The target was a MerR-like DNA binding protein from Actinomycetes.

Target sequence: MCDRSHMLIGELSRASGVPARLLRYYEEQGLLRPGRDGKGYRTYDPGAVDLVSRIRELLAAGRSTDDIRGLMPCPLDPGRWVSPARRR

Starting nanobody, numbered sequentially along the chain: QVQLVESGGGLVQAGGTLKLSCAASGSISSFYRMAWYRQAPGKQRELVASILDDGYKNYADSVKGRFTISKDNAENTLYLRMNSLKPEDTAVYYCKAVRFIGRGDESYWGQGTQVTVSS

Co-folded model of the target and the binder:
Amino acid sequence: MCDRSHMLIGELSRASGVPARLLRYYEEQGLLRPGRDGKGYRTYDPGAVDLVSRIRELLAAGRSTDDIRGLMPCPLDPGRWVSPARRR
Amino acid sequence: QVQLVESGGGLVQAGGTLKLSCAASGSISSFYRMAWYRQAPGKQRELVASILDDGYKNYADSVKGRFTISKDNAENTLYLRMNSLKPEDTAVYYCKAVRFIGRGDESYWGQGTQVTVSS
């Protein structure tokens, strides 16, 4: 697996429809966690498109960044959303 | 410190149209989300429509196709155009604006404007 399967912030922005400025805010809020390439640019795996779209929808619906952070199952598993496994 | 003032409410016949405005005392370009909420007597406040910084819009199912949210950054104003109004749309309508502050956010609410739809 030698191919580049990751995106730069501009590619993520185009694929998700979310401006790069807002993607940087998502990172600041702990909702989005990019990697870095050899030149130091932010990199995202393909699952980030779905994650960003989900974050956008939740924010539009009125969930706070704290609420969204609490719904995220793992910061290292972007693009995957599950309800907290809860309950007895 | 930021004030939001709603206007444009009133009494209207079922099937009618109203346009609500929410004027901000400061620049609305700093808010990542603006929204209209409504509260009928005895009910909880509910989201009607929202618009994000990038123009992404969300609507409650009960108003889809009838209501349109928009904003004008130059006028620092949020709008809600309401068509085909029904008696169940009767409520106090509130403007809300939200911005990031470091690692958190800050919300502002207007005082509300009454919308009454008669049959």
């Amino acid at each position: 697996m030698c191919d580049r399967s990751h995106m730069l912030i501009g590619e993520l922005s185009r694929a998700s429809g979310v401006p790069a400025r807002l993607l940087r805010y998502y990172e600041e809020q702990g909702l989005l966690r990019p990697g870095r390439d050899g030149k130091g640019y932010r990199t995202y795996d393909p699952g980030a498109v779905d994650l960003v779209s989900r974050i956008r929808e939740l924010l539009a619906a009125g969930r706070s960044t704290d609420d969204i952070r609490g719904l995220m199952p793992c910061p290292l598993d972007p693009g995957r959303w599950v309800s907290p496994a809860r309950r007895r | 410190q930021v004030q939001l003032v709603e206007s444009g409410g009133g009494l209207v016949q079922a099937g009618g149209t109203l346009k609500l405005s929410c004027a901000a005392s400061g620049s609305i370009s700093s808010f990542y989300r603006m929204a209209w909420y409504r509260q009928a007597p005895g009910k909880q406040r509910e989201l009607v429509a929202s618009i994000l910084d990038d123009g992404y819009k969300n609507y409650a199912d009960s108003v889809k196709g009838r209501f349109t949210i928009s904003k004008d950054n130059a006028e620092n104003t949020l709008y809600l155009r309401m068509n085909s109004l029904k008696p169940e749309d009767t409520a106090v309508y509130y403007c809300k604006a939200v911005r990031f502050i470091g690692r958190g956010d800050e919300s502002y609410w207007g005082q509300g404007t009454q919308v009454t739809v008669s049959s």

Nothing here was measured: the structures and their effects on binding were all predicted by computation.

The first variant combined F100L and G102S in CDR3 and was inferior to the starting design by the score. Binder F100 had packed against target Y25, Q29 and T65, while the G102 backbone hydrogen-bonded to Q29. Leucine may have covered less surface than the ring, but the variant could not be placed confidently on the target.

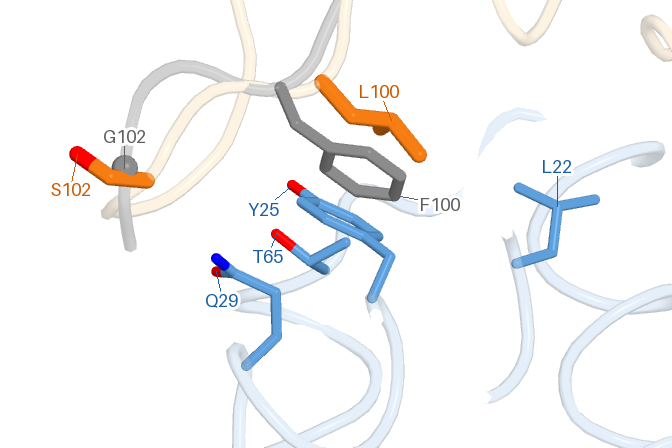
F100L and G102S near target L22, Y25, Q29 and T65, with old side chains gray, new ones orange and target residues blue. These views use one predicted model apiece and draw its polar contacts as dashes; the text follows the consensus of the predictions, so the two can differ.

L52K with R103D also scored as inferior, with no reliable pose. The CDR3 swap removed a positive charge near target R69, but the CDR2 swap put one where L52 had packed against target R56 and A60. Lysine beside that arginine may have outweighed any relief.

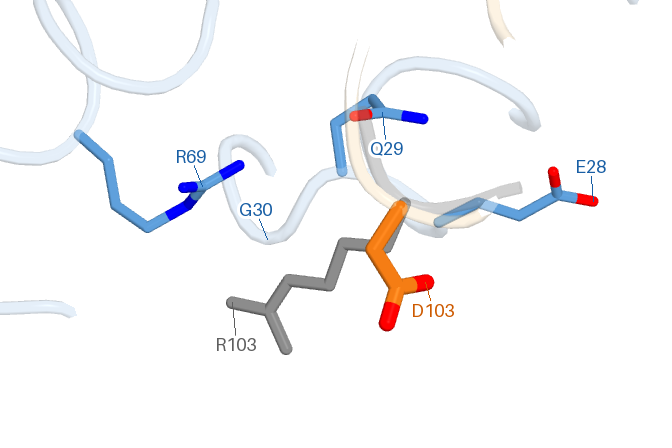
R103D, laid onto the earlier pose, near target E28, Q29 and R69.

Pairing Y32D with F100L gave an inferior score. Both swaps removed aromatic rings, one from CDR1 against target L59 and the other from CDR3 against target Y25. The binding geometry became uncertain, and the two effects could not be separated.

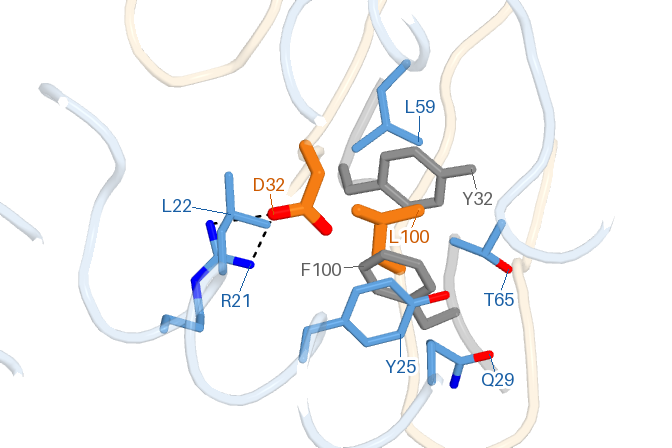
Y32D and F100L near target R21, Y25, Q29 and L59.

D53R and Y56H, both in CDR2, were together inferior by the score. Binder D53 had formed a salt bridge with target R21, so arginine probably brought repulsion. Binder Y56 had rested on target R56 and A60, but without a dependable pose, the histidine's contacts were unknown.

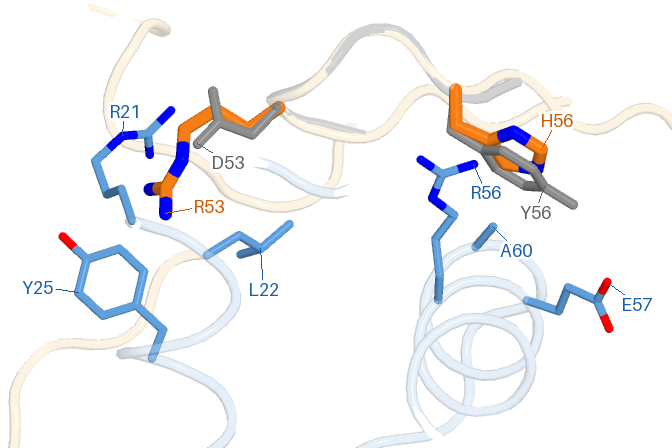
D53R and Y56H, overlaid on the earlier pose, near target R21, R56 and A60.

R33E with F100L was inferior too, and its placement was unresolved. In CDR1, R33 had hydrogen-bonded to the backbone of target L59 and A60, and glutamate cannot donate such bonds. F100L, now common to three unsettled variants, was an equally plausible cause.

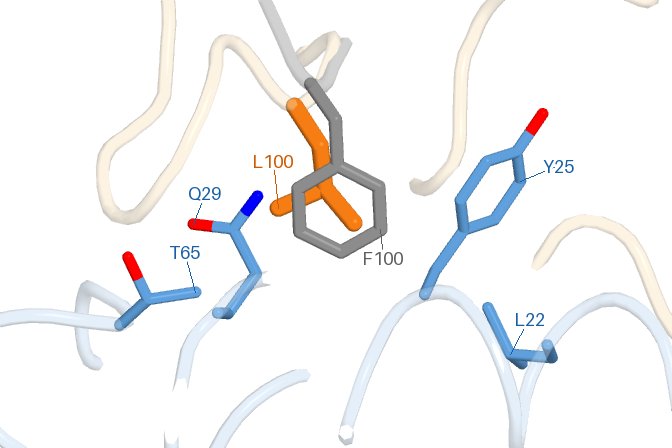
F100L, superposed on the earlier pose, beside target L22, Y25, Q29 and T65.

The score was inferior for R33Q, D54I and Y56L together. Binder D54 in CDR2 had packed on target P19 and formed a salt bridge with target R56, which isoleucine could not do. The other swaps altered both residues' contacts with target A60, and no convincing pose emerged.

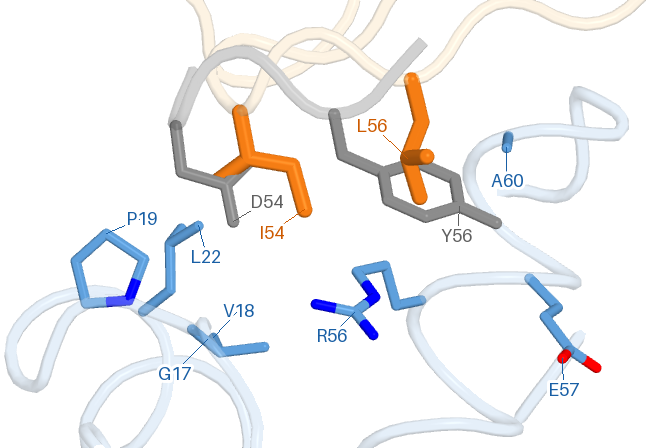
D54I and Y56L near target P19, R56 and A60.

A variant carrying D54V, R103S and G104S proved inferior by the score and could not be positioned reliably. It again gave up the acid facing target R56. Serine may also have constrained CDR3, where the G104 backbone had hydrogen-bonded to target Q29.

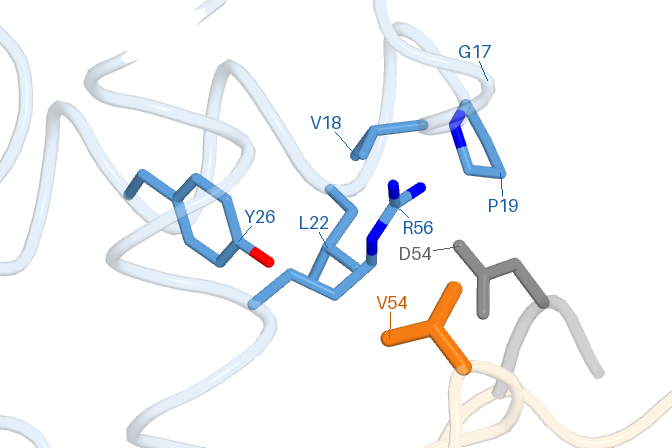
D54V near target P19, L22 and R56.

Y56E with D105F scored as inferior. Glutamate replaced a ring lying on target R56 and A60, while phenylalanine replaced a CDR3 residue that only grazed target S64 and T65. With the pose uncertain, there was no evidence of a new salt bridge or better packing.

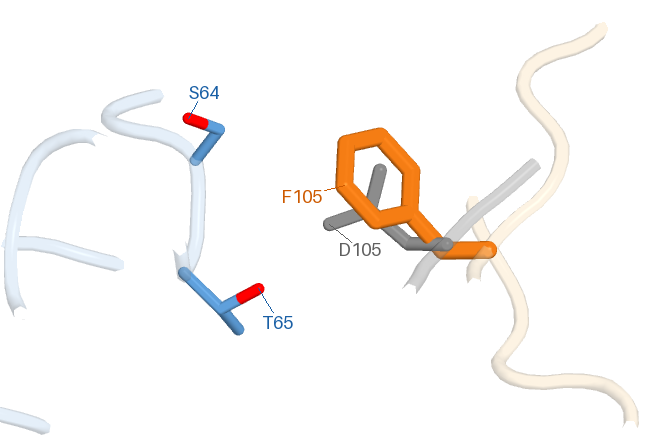
D105F, laid onto the earlier pose, beside target S64 and T65.

Y32K, D53A and G104I made another inferior variant by the score, with no trustworthy geometry. It removed the acid paired with target R21 and introduced a lysine nearby, a probable electrostatic cost. Isoleucine may also have hindered the backbone bond from binder position 104 to target Q29.

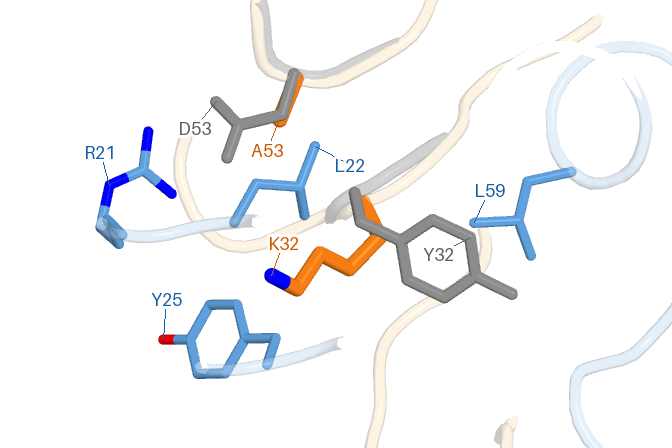
Y32K and D53A, overlaid on the earlier pose, near target R21 and L59.

Y56E, R103E and D105K were jointly inferior by the score. Glutamate at binder position 103 might have complemented target R69, but it came with the loss of the Y56 ring and a charge reversal near target S64 and T65. No clear pose resulted, and the starting design remained the current lead.

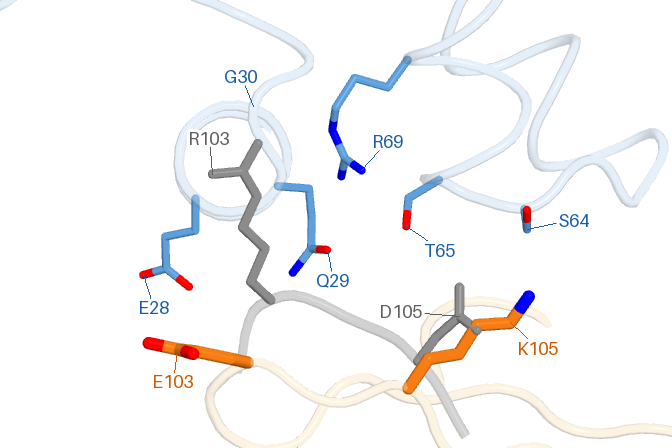
R103E and D105K, superposed on the earlier pose, near target S64, T65 and R69.

The combination of Y32D, N58Y and G102S was far superior by the score and became the current lead. The pose shifted, and binder D32 formed a salt bridge with target R21 in place of the tyrosine's packing on L59, which binder F100 now reached. In CDR2, Y58 covered target A60 and A61, whereas asparagine had met only A60. Binder S102 kept the backbone bond to target Q29.

Both the added charge pair and the broader cover of the alanines plausibly helped, though no swap was isolated. Y32D and G102S had each scored poorly alongside F100L, so their value appeared to depend on context.

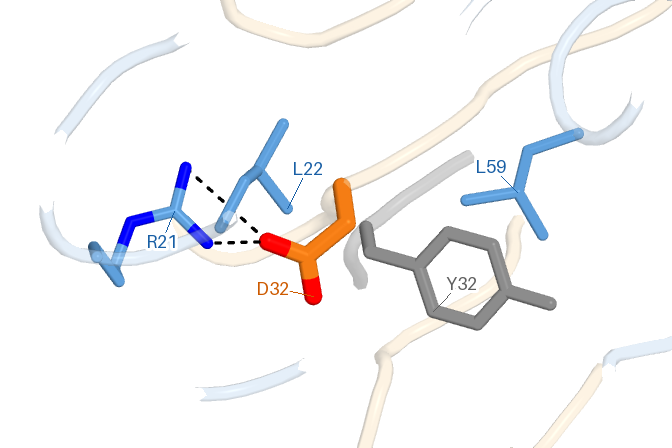
Y32D near target R21, L22 and L59.

G104Y alone was inferior to the new lead by the score. In the shifted pose, the glycine backbone had hydrogen-bonded to target Y25, whereas tyrosine made no persistent target contact. This part of CDR3 probably needed glycine's small size or conformational freedom.

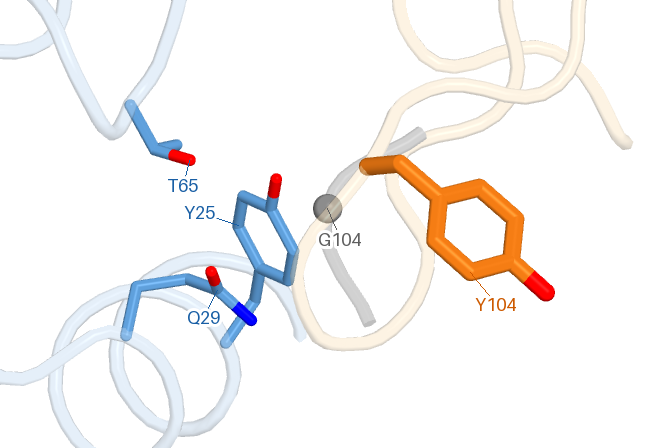
G104Y near target Y25, Q29 and T65.

Y56W with I101P scored as far inferior and left the pose undefined. Binder Y56 had lain against target R56, E57 and A60, where tryptophan may have been too bulky. I101 had only brushed target Y25 and Q29, but proline could have distorted CDR3 right beside F100.

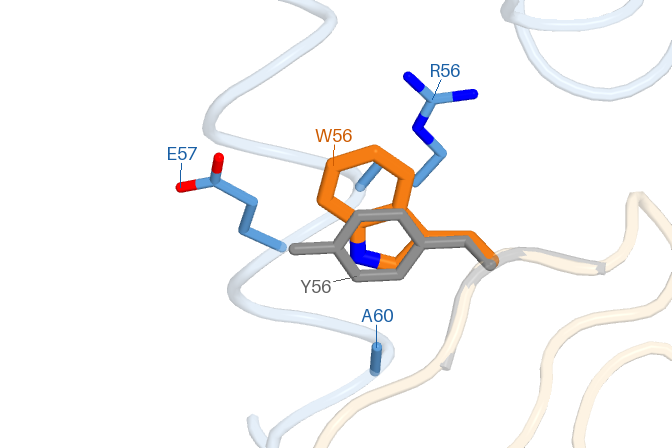
Y56W beside target R56, E57 and A60.

The single swap F100T was inferior by the score. Phenylalanine had spanned target L22, Y25 and L59, while threonine reached only Y25. Binder R33 also lost its bond to the target A60 backbone, and S102 its bond to Q29. The large ring therefore seemed both to fill a hydrophobic patch and to steady neighboring contacts.

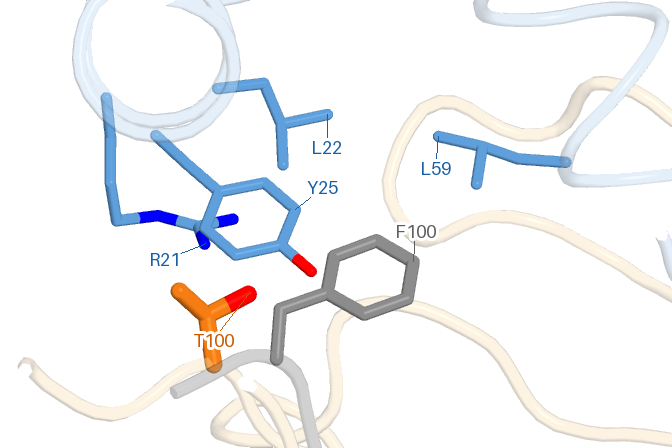
F100T near target R21, L22, Y25 and L59.

L52V with the reversion S102G was far inferior by the score, and no credible pose remained. Valine may have been too short to match leucine's packing on target R56 and A60. Glycine could have loosened CDR3, although it had made the same backbone bond to target Q29 in the starting design.

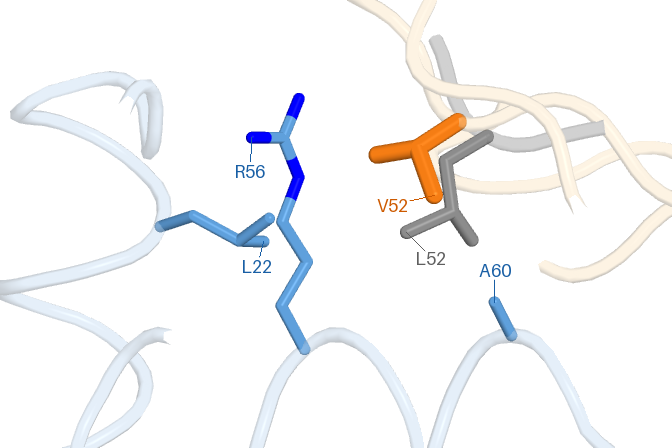
L52V near target L22, R56 and A60.

R33I on its own was superior by the score and was carried into the current lead. Arginine's hydrogen bonds to the backbone of target L59 and A60 gave way to isoleucine packing on L59. A compact hydrophobic side chain apparently suited this nonpolar spot, perhaps because it avoided partly burying a charge.

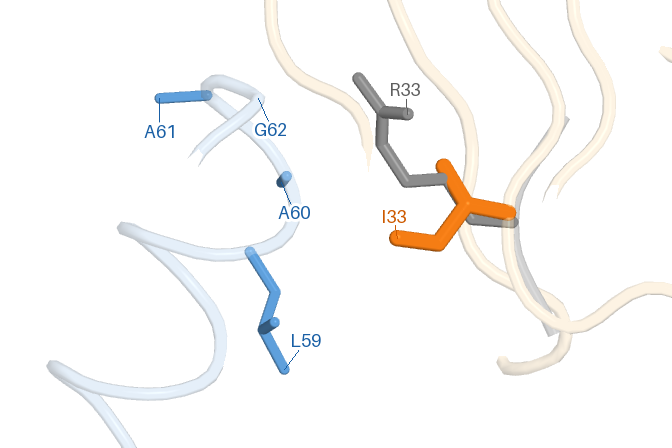
R33I near target L59, A60 and A61.

Y56D gave an inferior score. Tyrosine had packed on target R56, E57 and A60, but aspartate made only glancing contact with R56. Binder D53 lost its salt bridge to target R21, and D54 its packing on P19, while D105 gained packing and a hydrogen bond at target T65. Another acid, close to target E57 and the binder's own aspartates, may have been unfavorable.

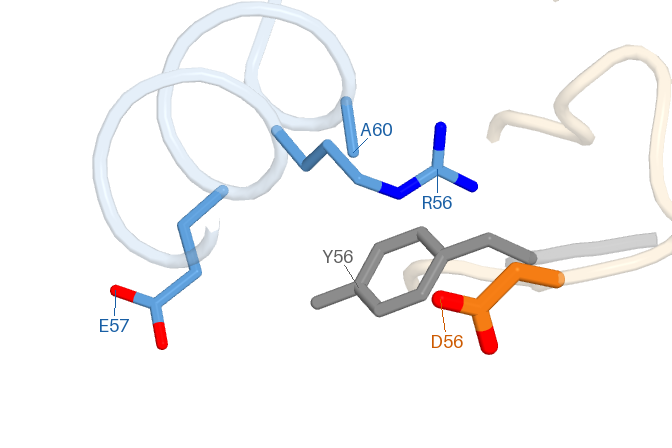
Y56D beside target R56, E57 and A60.

Y56S with K57T was superior by the score and became the current lead. Neither new CDR2 residue touched the target consistently, nor had K57. Binder D53 switched its salt bridge from target R21 to R56, while D54 lost its packing on P19 and S102 its backbone bond to Q29. A small neutral residue may have let CDR2 settle around the arginine, but the contacts did not clearly explain the gain, and neither swap was tested alone.

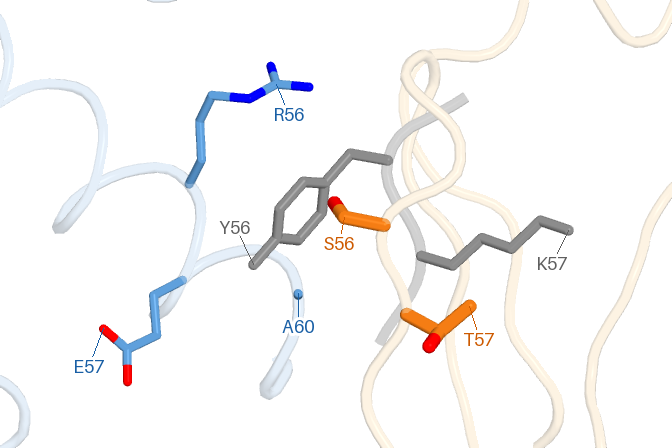
Y56S and K57T near target R56, E57 and A60.

That variant was the best overall, carrying Y32D, R33I, Y56S, K57T, N58Y and G102S. It was far superior to the start by the score, although its interface was predicted with only moderate confidence.

Final sequence: QVQLVESGGGLVQAGGTLKLSCAASGSISSFDIMAWYRQAPGKQRELVASILDDGSTYYADSVKGRFTISKDNAENTLYLRMNSLKPEDTAVYYCKAVRFISRGDESYWGQGTQVTVSS

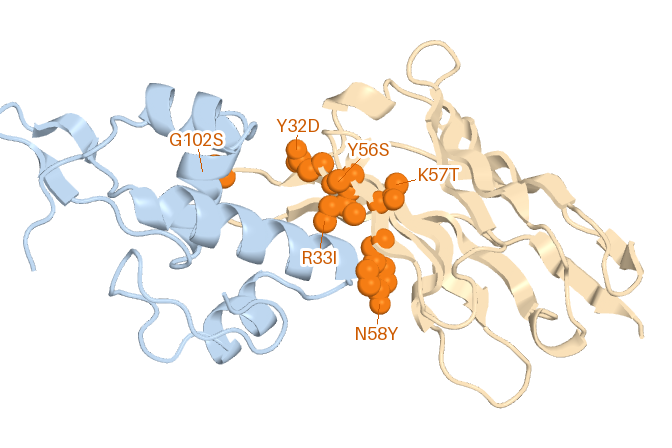
The final complex, with the target pale blue, the binder pale orange and the changed side chains as orange spheres.

For this target, the predictions favored acids facing two arginines: binder D32 against target R21, and D53 and D54 against target R56. They also favored hydrophobic cover, with a large ring at binder position 100 across target L22, Y25 and L59, and isoleucine at 33 on L59. Binder L52, Y58 and framework L47 covered target A60 and A61, and S50 bonded to the A60 backbone. In CDR3, S102 and the R103 backbone bonded to target E28, while the backbones of F100 and G104 bonded to target R21 and Y25, respectively.

The clearest things to avoid, from single swaps, were a small residue at binder position 100, bulk at 104 and aspartate at 56, where serine served well alongside T57. Replacing L52, D53 or D54 was also disfavored, though only ever in combination with other swaps.